The target is the 4-vinyl reductase 4VR domain-containing protein from Thermococcus paralvinellae.

Target sequence: MLEYSPSLRTLILRGAGYNLARRLIETGEIKDIDDLPKVFLNQKIGLLDIIDESFNRMKVNIYECMSCYKAPLIGRTLCDFEAGLIQGVMEKLIGKNITRELYCWGLGNSFCGFEVIFE

Starting minibinder: QESIEELVEKAIEKSSGEVKKLLKSLLREIEEESSDWFRRRNYISLVMIVAFFFPDEALKILQ

Co-folded model of the target and the binder:
Amino acid sequence: MLEYSPSLRTLILRGAGYNLARRLIETGEIKDIDDLPKVFLNQKIGLLDIIDESFNRMKVNIYECMSCYKAPLIGRTLCDFEAGLIQGVMEKLIGKNITRELYCWGLGNSFCGFEVIFE
Amino acid sequence: QESIEELVEKAIEKSSGEVKKLLKSLLREIEEESSDWFRRRNYISLVMIVAFFFPDEALKILQ
Repeated sequence: MLEYSPSLRTLILRGAGYNLARRLIETGEIKDIDDLPKVFLNQKIGLLDIIDESFNRMKVNIYECMSCYKAPLIGRTLCDFEAGLIQGVMEKLIGKNITRELYCWGLGNSFCGFEVIFE
Repeated sequence: QESIEELVEKAIEKSSGEVKKLLKSLLREIEEESSDWFRRRNYISLVMIVAFFFPDEALKILQ
């Protein structure tokens, strides 16, 4: 159970997602927020929907998420790569933020839900 | 034209410390895992970590 700490795998996967975000911004594949759902669809990561809830917070849902779709109930979130990717894109397009996964197939939901909180 | 196996080998060569350990562990877990869901999940995790080193090549594999 502790051989490969979830926190280590989490950090490495978030870092990979963040690095891909930086690359997508650099190449111009993402120029504004409306490009994010398109990239997720084209790369088969999932069906991304952006929900704006308040002045410094938004929610991002991913349906049929590559990392967690049909996961068994294991009691934890699974979409660290996607969290890093979302955080990196939002950082470059809007500003510093903390993106974290709140809902996941691994927790018993039927979608992946993320909270983006801007500083 | 590189296969995922070749990219993973290159990623292992370029990585160090805990990333290298994780890549090697994922390869072993894929070989030993009996659950189709967990085996696929580990494979996807490999591709995602390869994207850190070779993002353009990893994007091609995901499509």

Every structure and every change in binding described here is computed, not measured.

Could S25A and I49R cost the binder some of its grip on the target?

Prediction: Yes, the grip loosens greatly, and the starting design remains the running best. The binder's Ser25 has no consistent target contact, while its Ile49 rests against target Ile12 and Leu13. The mutant cannot be placed reliably, so its contacts are unknown. A charged arginine on that oily patch is the likelier cause, though the substitutions are not separated.

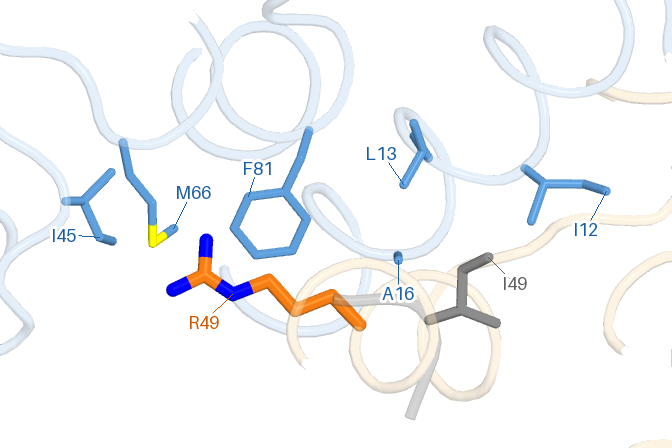
I49R laid onto the earlier pose near target Ile12, Leu13 and Met66, with the old side chain gray, the new one orange and target residues blue. The close-ups each come from a single predicted structure, whose polar contacts are dashed; the text goes by what most predictions agree on, which may be fewer bonds.

Assume E29D and F52W are introduced. Is binding expected to drop?

Prediction: No, it stays about level, and neither is kept. The shorter aspartate loses the salt bridge from binder Glu29 to target Arg9. Tryptophan keeps Phe52's contacts with target Ala16 and Asn19, including the backbone hydrogen bond to Asn19, and also reaches Ile12 and Gly15. Either both changes matter little or they cancel.

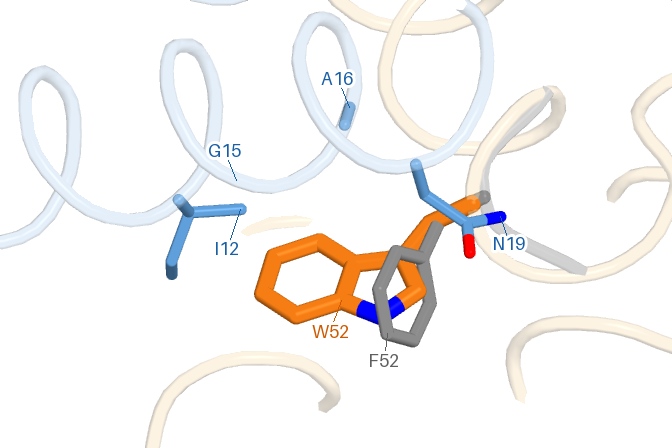
F52W beside target Ile12, Gly15, Ala16 and Asn19.

Does L59K compromise recognition of the target?

Prediction: Yes, recognition suffers, and the mutant is dropped. Leu59, in the binder's fourth helix, lies against target Leu20 and Gln43. Lysine finds no lasting partner here, and the backbone hydrogen bond from binder Gln63 to target Lys44 also goes. Losing nonpolar contact with nothing in return probably explains the decline.

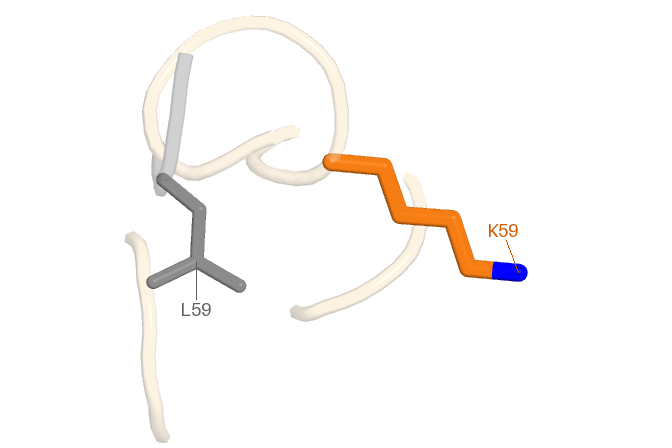
L59K with the old binder laid onto the new pose, and no target residue near enough to draw.

Does the V19M mutant show enhanced affinity over the running best?

Prediction: No, affinity is diminished, so valine stays. Either side chain at this position in the binder's second helix meets target Ile12, and binder Leu59 even gains contact with target Leu24. The contacts do not explain the decline.

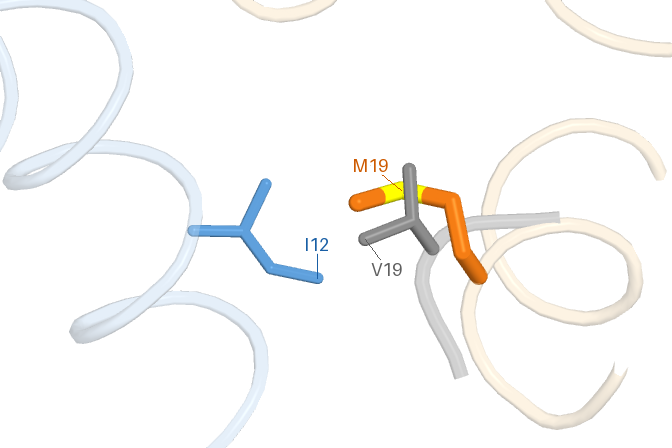
V19M beside target Ile12.

Might E29D with F52Y weaken the binder's hold?

Prediction: No, the hold is much as before, and the pair is not adopted. The salt bridge to target Arg9 again disappears, though binder Ser45 now hydrogen-bonds to that arginine. Tyrosine covers target Gly15, Ala16 and Asn19 and preserves the backbone hydrogen bond. Position 52 seems to accept different aromatic rings.

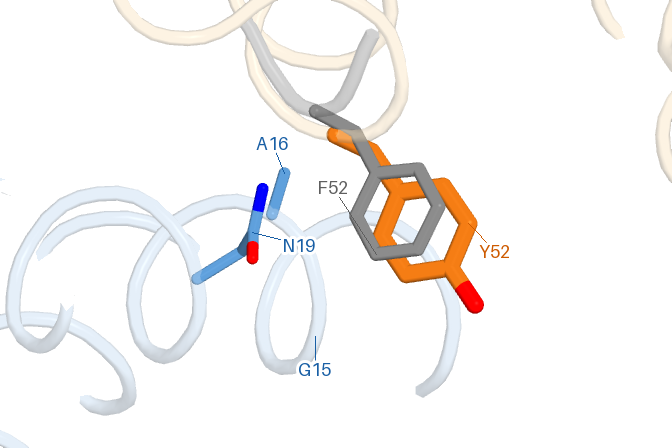
F52Y beside target Gly15, Ala16 and Asn19.

Suppose F38P is made. Is binding expected to fall?

Prediction: Yes, it falls, and phenylalanine stays. Phe38, in the binder's third helix, leans on Pro72 in a target loop, a contact that proline gives up. Neighboring binder Trp37 also loses its contact with target Cys68 and its hydrogen bond to the Tyr69 backbone. Proline lacks a backbone NH and may distort this part of the helix.

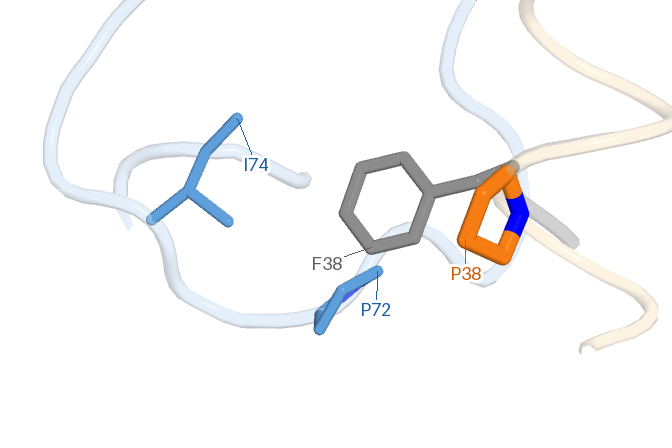
F38P near target Pro72 and Ile74.

Do I44V and M48Q impair recognition of the target?

Prediction: No, recognition improves, and this mutant becomes the running best. Both sit in the binder's third helix. Valine keeps Ile44's contact with target Met66. Met48 touches target Leu13, Met66 and Phe81, whereas glutamine retains Phe81 and hydrogen-bonds to Ser67. An amide may suit this partly polar spot, but neither substitution is tested alone.

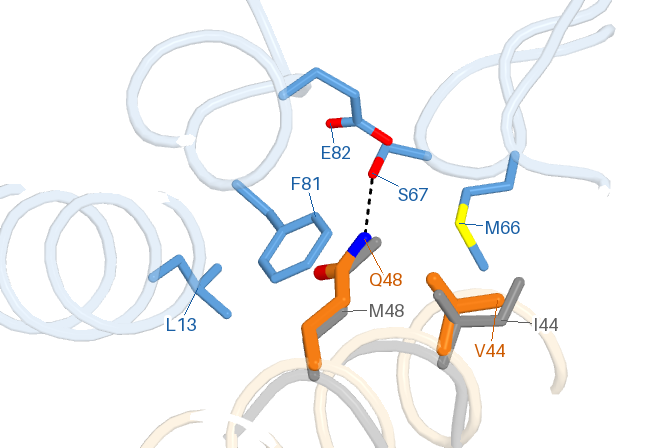
M48Q and I44V among target Leu13, Met66, Ser67 and Phe81.

Does the mutant carrying I49M and F52S bind more tightly than the running best?

Prediction: No, it binds less tightly and is set aside. Methionine preserves Ile49's contacts with target Ile12 and Leu13 and adds Arg9. Serine only grazes target Gly15, Ala16 and Asn19, giving up Phe52's ring contacts and backbone hydrogen bond. Since the aromatic replacements were tolerated, the missing ring is the likelier cause.

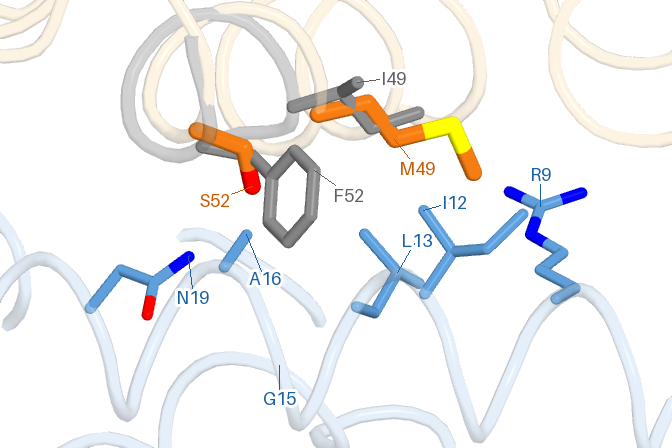
I49M and F52S along target Arg9, Ile12, Leu13, Ala16 and Asn19.

Could L26Q with L59K loosen the binder's grip?

Prediction: No, the grip is about the same, and neither is carried forward. Binder position 26 only brushes target Arg9, before and after. This time Lys59 keeps leucine's contacts with target Leu20 and Leu24 and trades Gln43 for a salt bridge to the target's Glu29. Finding a charged partner may be why lysine is tolerated here, although the surrounding binder also differs from the earlier L59K mutant.

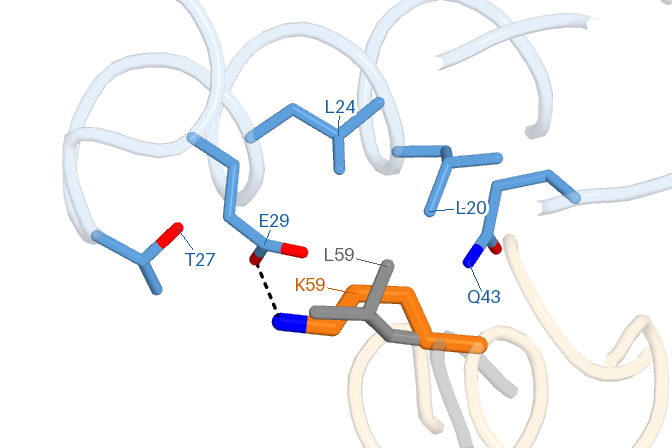
L59K near target Leu20, Leu24, Glu29 and Gln43.

Assume W37F and P55Q are introduced. Is binding expected to weaken?

Prediction: Yes, it weakens sharply, and both are discarded. Binder Trp37 nestles against target Cys68, Lys70, Ala71, Pro72 and Leu78 and hydrogen-bonds to the Tyr69 backbone. Phenylalanine keeps the nonpolar contacts but has no ring NH to make that bond. Gln55 adds to proline's contact with target Arg23, hydrogen-bonding to it and reaching Leu20, yet binder Phe52 loses its bond to Asn19. Either substitution could be responsible.

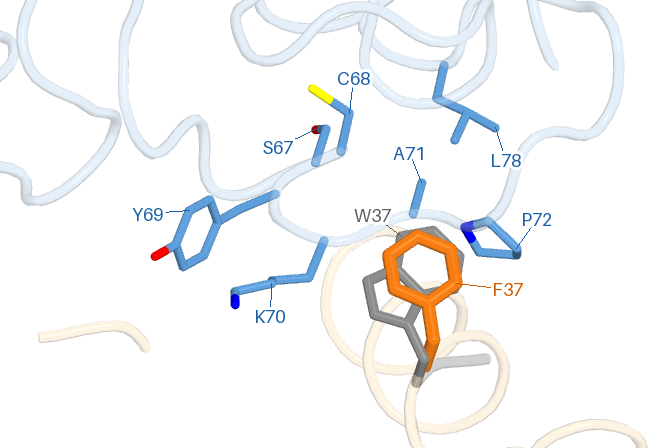
W37F against target Cys68, Tyr69, Lys70, Ala71, Pro72 and Leu78.

Do V19I and W37E compromise recognition?

Prediction: Yes, severely, so the running best stands. Isoleucine meets target Ile12 as valine does. Glutamate, however, abandons Trp37's loop contacts and only skims target Tyr69, while binder Arg40 and Arg41 lose hydrogen bonds to the backbones of Met66 and Leu78, respectively. Both mutants lacking Trp37 fare badly, suggesting that its large ring and NH anchor this end of the interface.

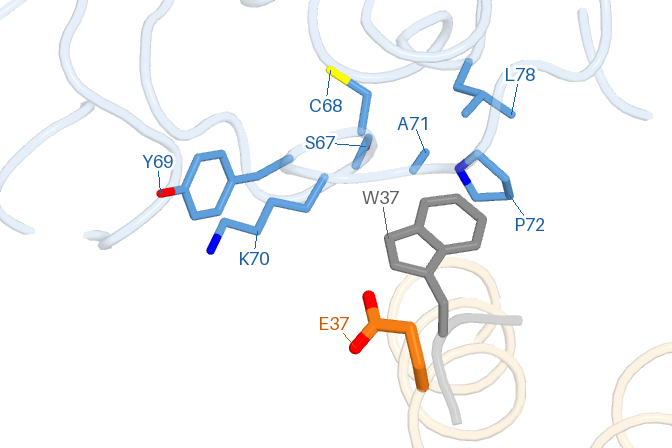
W37E near the target loop from Ser67 to Pro72, and Leu78.

Does the A51S mutant show greater affinity than the running best?

Prediction: Yes, affinity is enhanced, and A51S joins the running best. Binder Ala51 makes a backbone hydrogen bond to target Asn19, whereas serine lies only lightly against Asn19 and Phe81. Elsewhere, binder Phe38 gains contact with target Ile74, Gln48 with Met66, and Phe52 with Asn19, while some other contacts fade. The benefit may come from a subtle reseating of the helix.

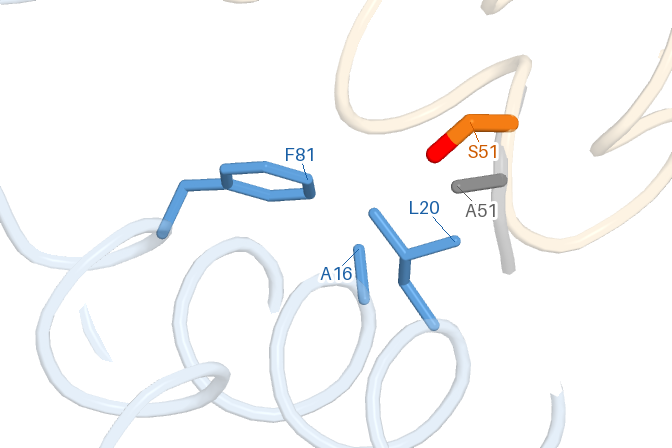
A51S near target Ala16, Leu20 and Phe81.

Might L22W cost the binder some of its hold?

Prediction: Yes, a great deal of it, and leucine stays. Leu22, in the binder's second helix, sits against target Arg9 and Ile12. Tryptophan keeps these and adds Leu13, but binder Glu18 loses target Leu8, binder Glu29 loses its salt bridge to Arg9, and binder Arg41 no longer rests on Leu78. The bulky ring probably pushes its neighbors out of position.

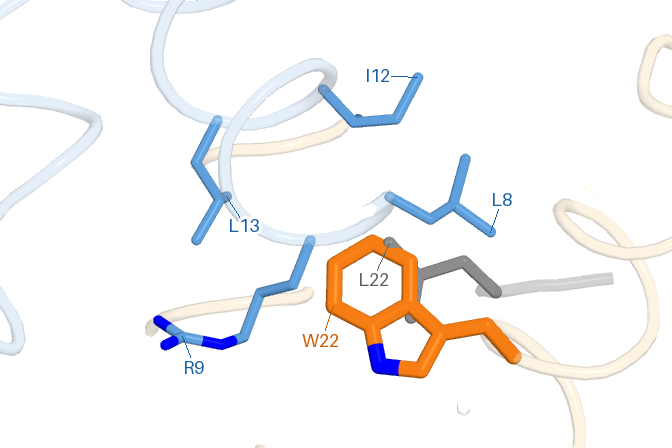
L22W among target Leu8, Arg9, Ile12 and Leu13.

Suppose D56I and L59A are made together. Is binding expected to drop?

Prediction: Yes, it drops, and neither is kept. Isoleucine cannot reproduce the salt bridge from binder Asp56 to target Arg23. Alanine is too short to replace Leu59 against target Leu20 and hardly reaches Gln43. The fourth helix loses both charge pairing and nonpolar contact, and their shares in the decline are unknown.

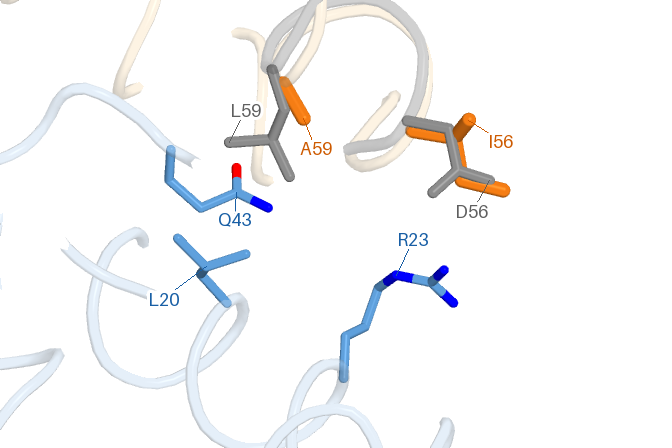
L59A and D56I near target Leu20, Arg23 and Gln43.

Does R41N impair recognition of the target?

Prediction: No, recognition is essentially unaffected, and arginine is retained. Binder Arg41 hydrogen-bonds to the backbones of target Ser67 and Leu78, but sits near the like-charged Arg76. Asparagine gives up those bonds and makes only faint contact, while binder Asn42 and Ser45 gain hydrogen bonds to target Arg9. These gains and the relief of repulsion may offset the loss.

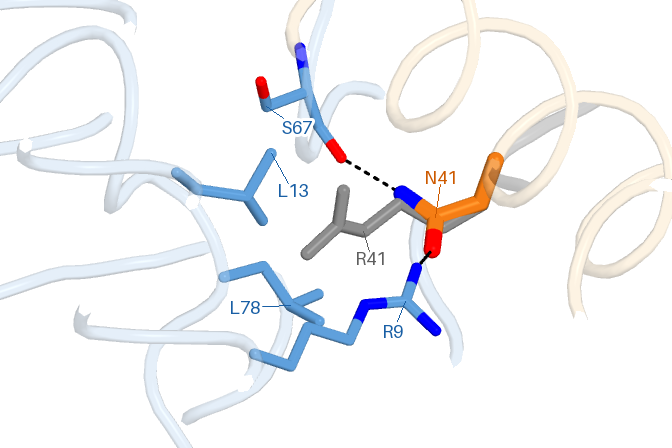
R41N near target Arg9, Leu13, Ser67 and Leu78.

Does the mutant with S45L and L62M show enhanced affinity over the running best?

Prediction: Yes, affinity rises, and this is the new running best. Binder Ser45 scarcely reaches target Leu13, whereas leucine settles against it. Methionine keeps Leu62's contact with target Met66 and extends to Gln43 and Ile45. Both plausibly cover more nonpolar surface, so neither gets sole credit. The gain comes despite losing the salt bridge from binder Glu29 to target Arg9.

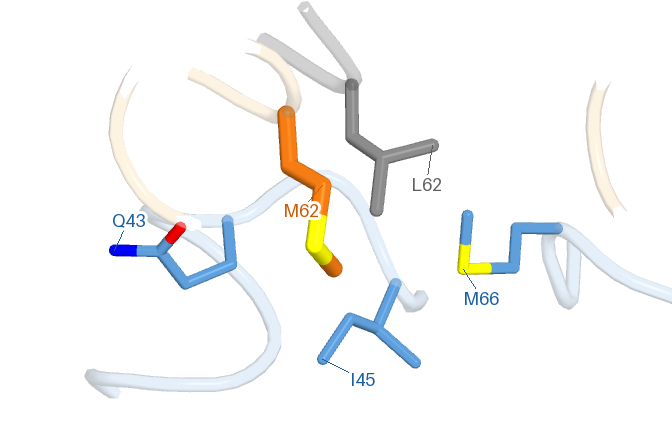
L62M beside target Gln43, Ile45 and Met66.

Could S16D and L26F weaken the binder's grip?

Prediction: Yes, the grip weakens greatly, and both are dropped. Position 16, in a binder loop, stays clear of the target either way. Phenylalanine presses on target Arg9, which Leu26 only brushes, while binder Ile49 loses target Leu13 and binder Arg40 loses its bond to the Met66 backbone. The ring may crowd the interface, though an effect of aspartate on the binder's fold cannot be excluded.

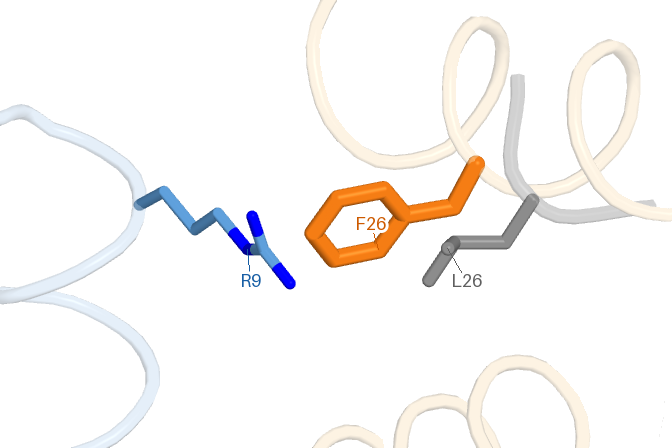
L26F beside target Arg9.

Assume L26F and R41N are combined. Is binding expected to fall?

Prediction: Yes, it falls steeply, leaving the running best unchanged. Phe26 now contacts target Tyr4, Ile12 and Leu13, while binder Val19 and Leu22 lose Ile12 and Glu18 loses Leu8. Asn41 again forfeits arginine's hydrogen bonds. R41N alone was neutral in an earlier design and both L26F mutants do badly, so the ring is the stronger suspect, perhaps by displacing the second helix.

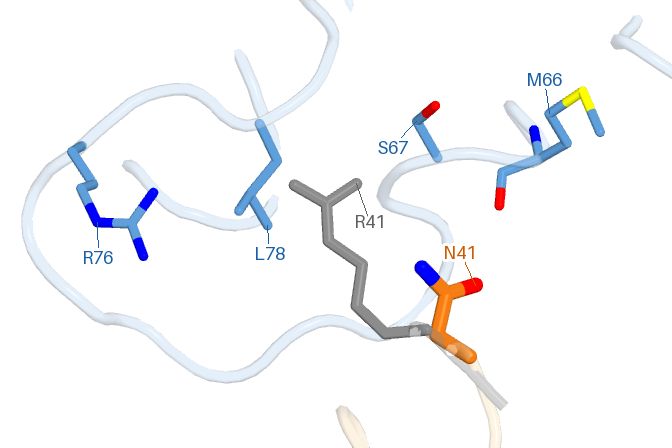
R41N near target Met66, Ser67, Arg76 and Leu78.

Does E18P compromise recognition?

Prediction: No, recognition is about the same, and glutamate stays. Binder Glu18 rests against target Leu8, whereas proline only skims Leu8 and Ile12. That contact seems to matter little, and proline is often tolerated near the start of a helix, as it is here.

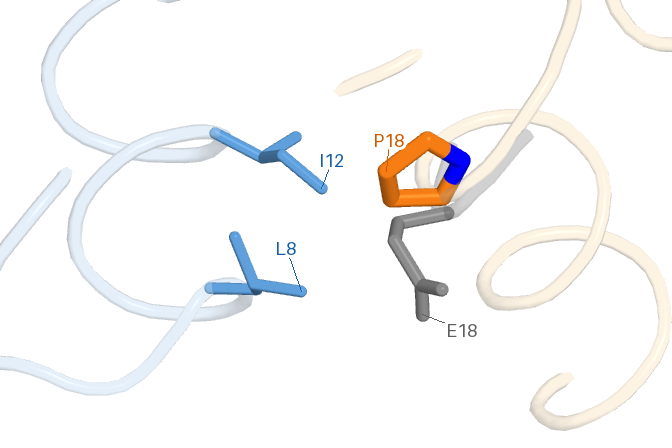
E18P near target Leu8 and Ile12.

The best design overall carries I44V, S45L, M48Q, A51S and L62M. It is predicted to bind far better than the starting design, with a confidently modelled interface.

Final sequence: QESIEELVEKAIEKSSGEVKKLLKSLLREIEEESSDWFRRRNYVLLVQIVSFFFPDEALKIMQ

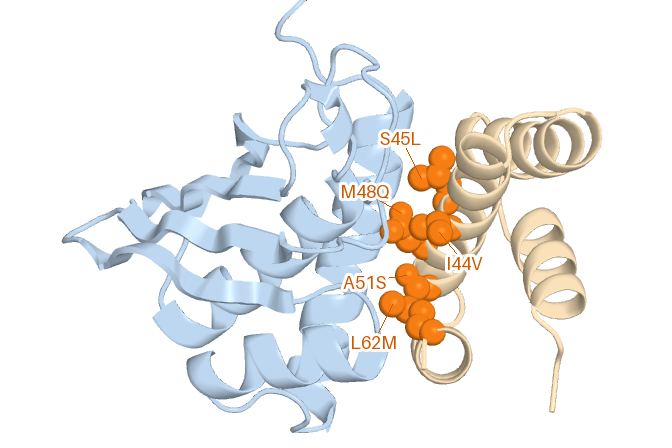
The final complex, with the target pale blue, the binder pale orange and side chains that differ from the start as orange spheres.

What does this target want from a binder?

The predictions favor tryptophan at binder position 37, lying against the target's Cys68 to Pro72 loop and hydrogen-bonding to its backbone, with Phe38 alongside. Over target Ile12 and Leu13 they favor aliphatic side chains of moderate size: the binder's Val19, Leu22, Leu45 and Ile49. Position 52 appears to need an aromatic ring over target Ala16 and Asn19, with serine preferred to alanine at 51. Binder Val44 with Gln48 suits the patch around target Met66, Ser67 and Phe81. In the fourth helix, the favored set is Asp56 pairing with target Arg23, Leu59 against Leu20 and Leu24, and Met62 reaching Ile45 and Met66. The binder's Glu18, Glu29 and Arg41 look more negotiable.

The predictions argue against proline at 38, methionine at 19, bulky rings at 22 or 26, charges at 37 or 49, and lysine at 59 without an acidic partner. Several of these preferences rest on paired substitutions and are correspondingly less certain.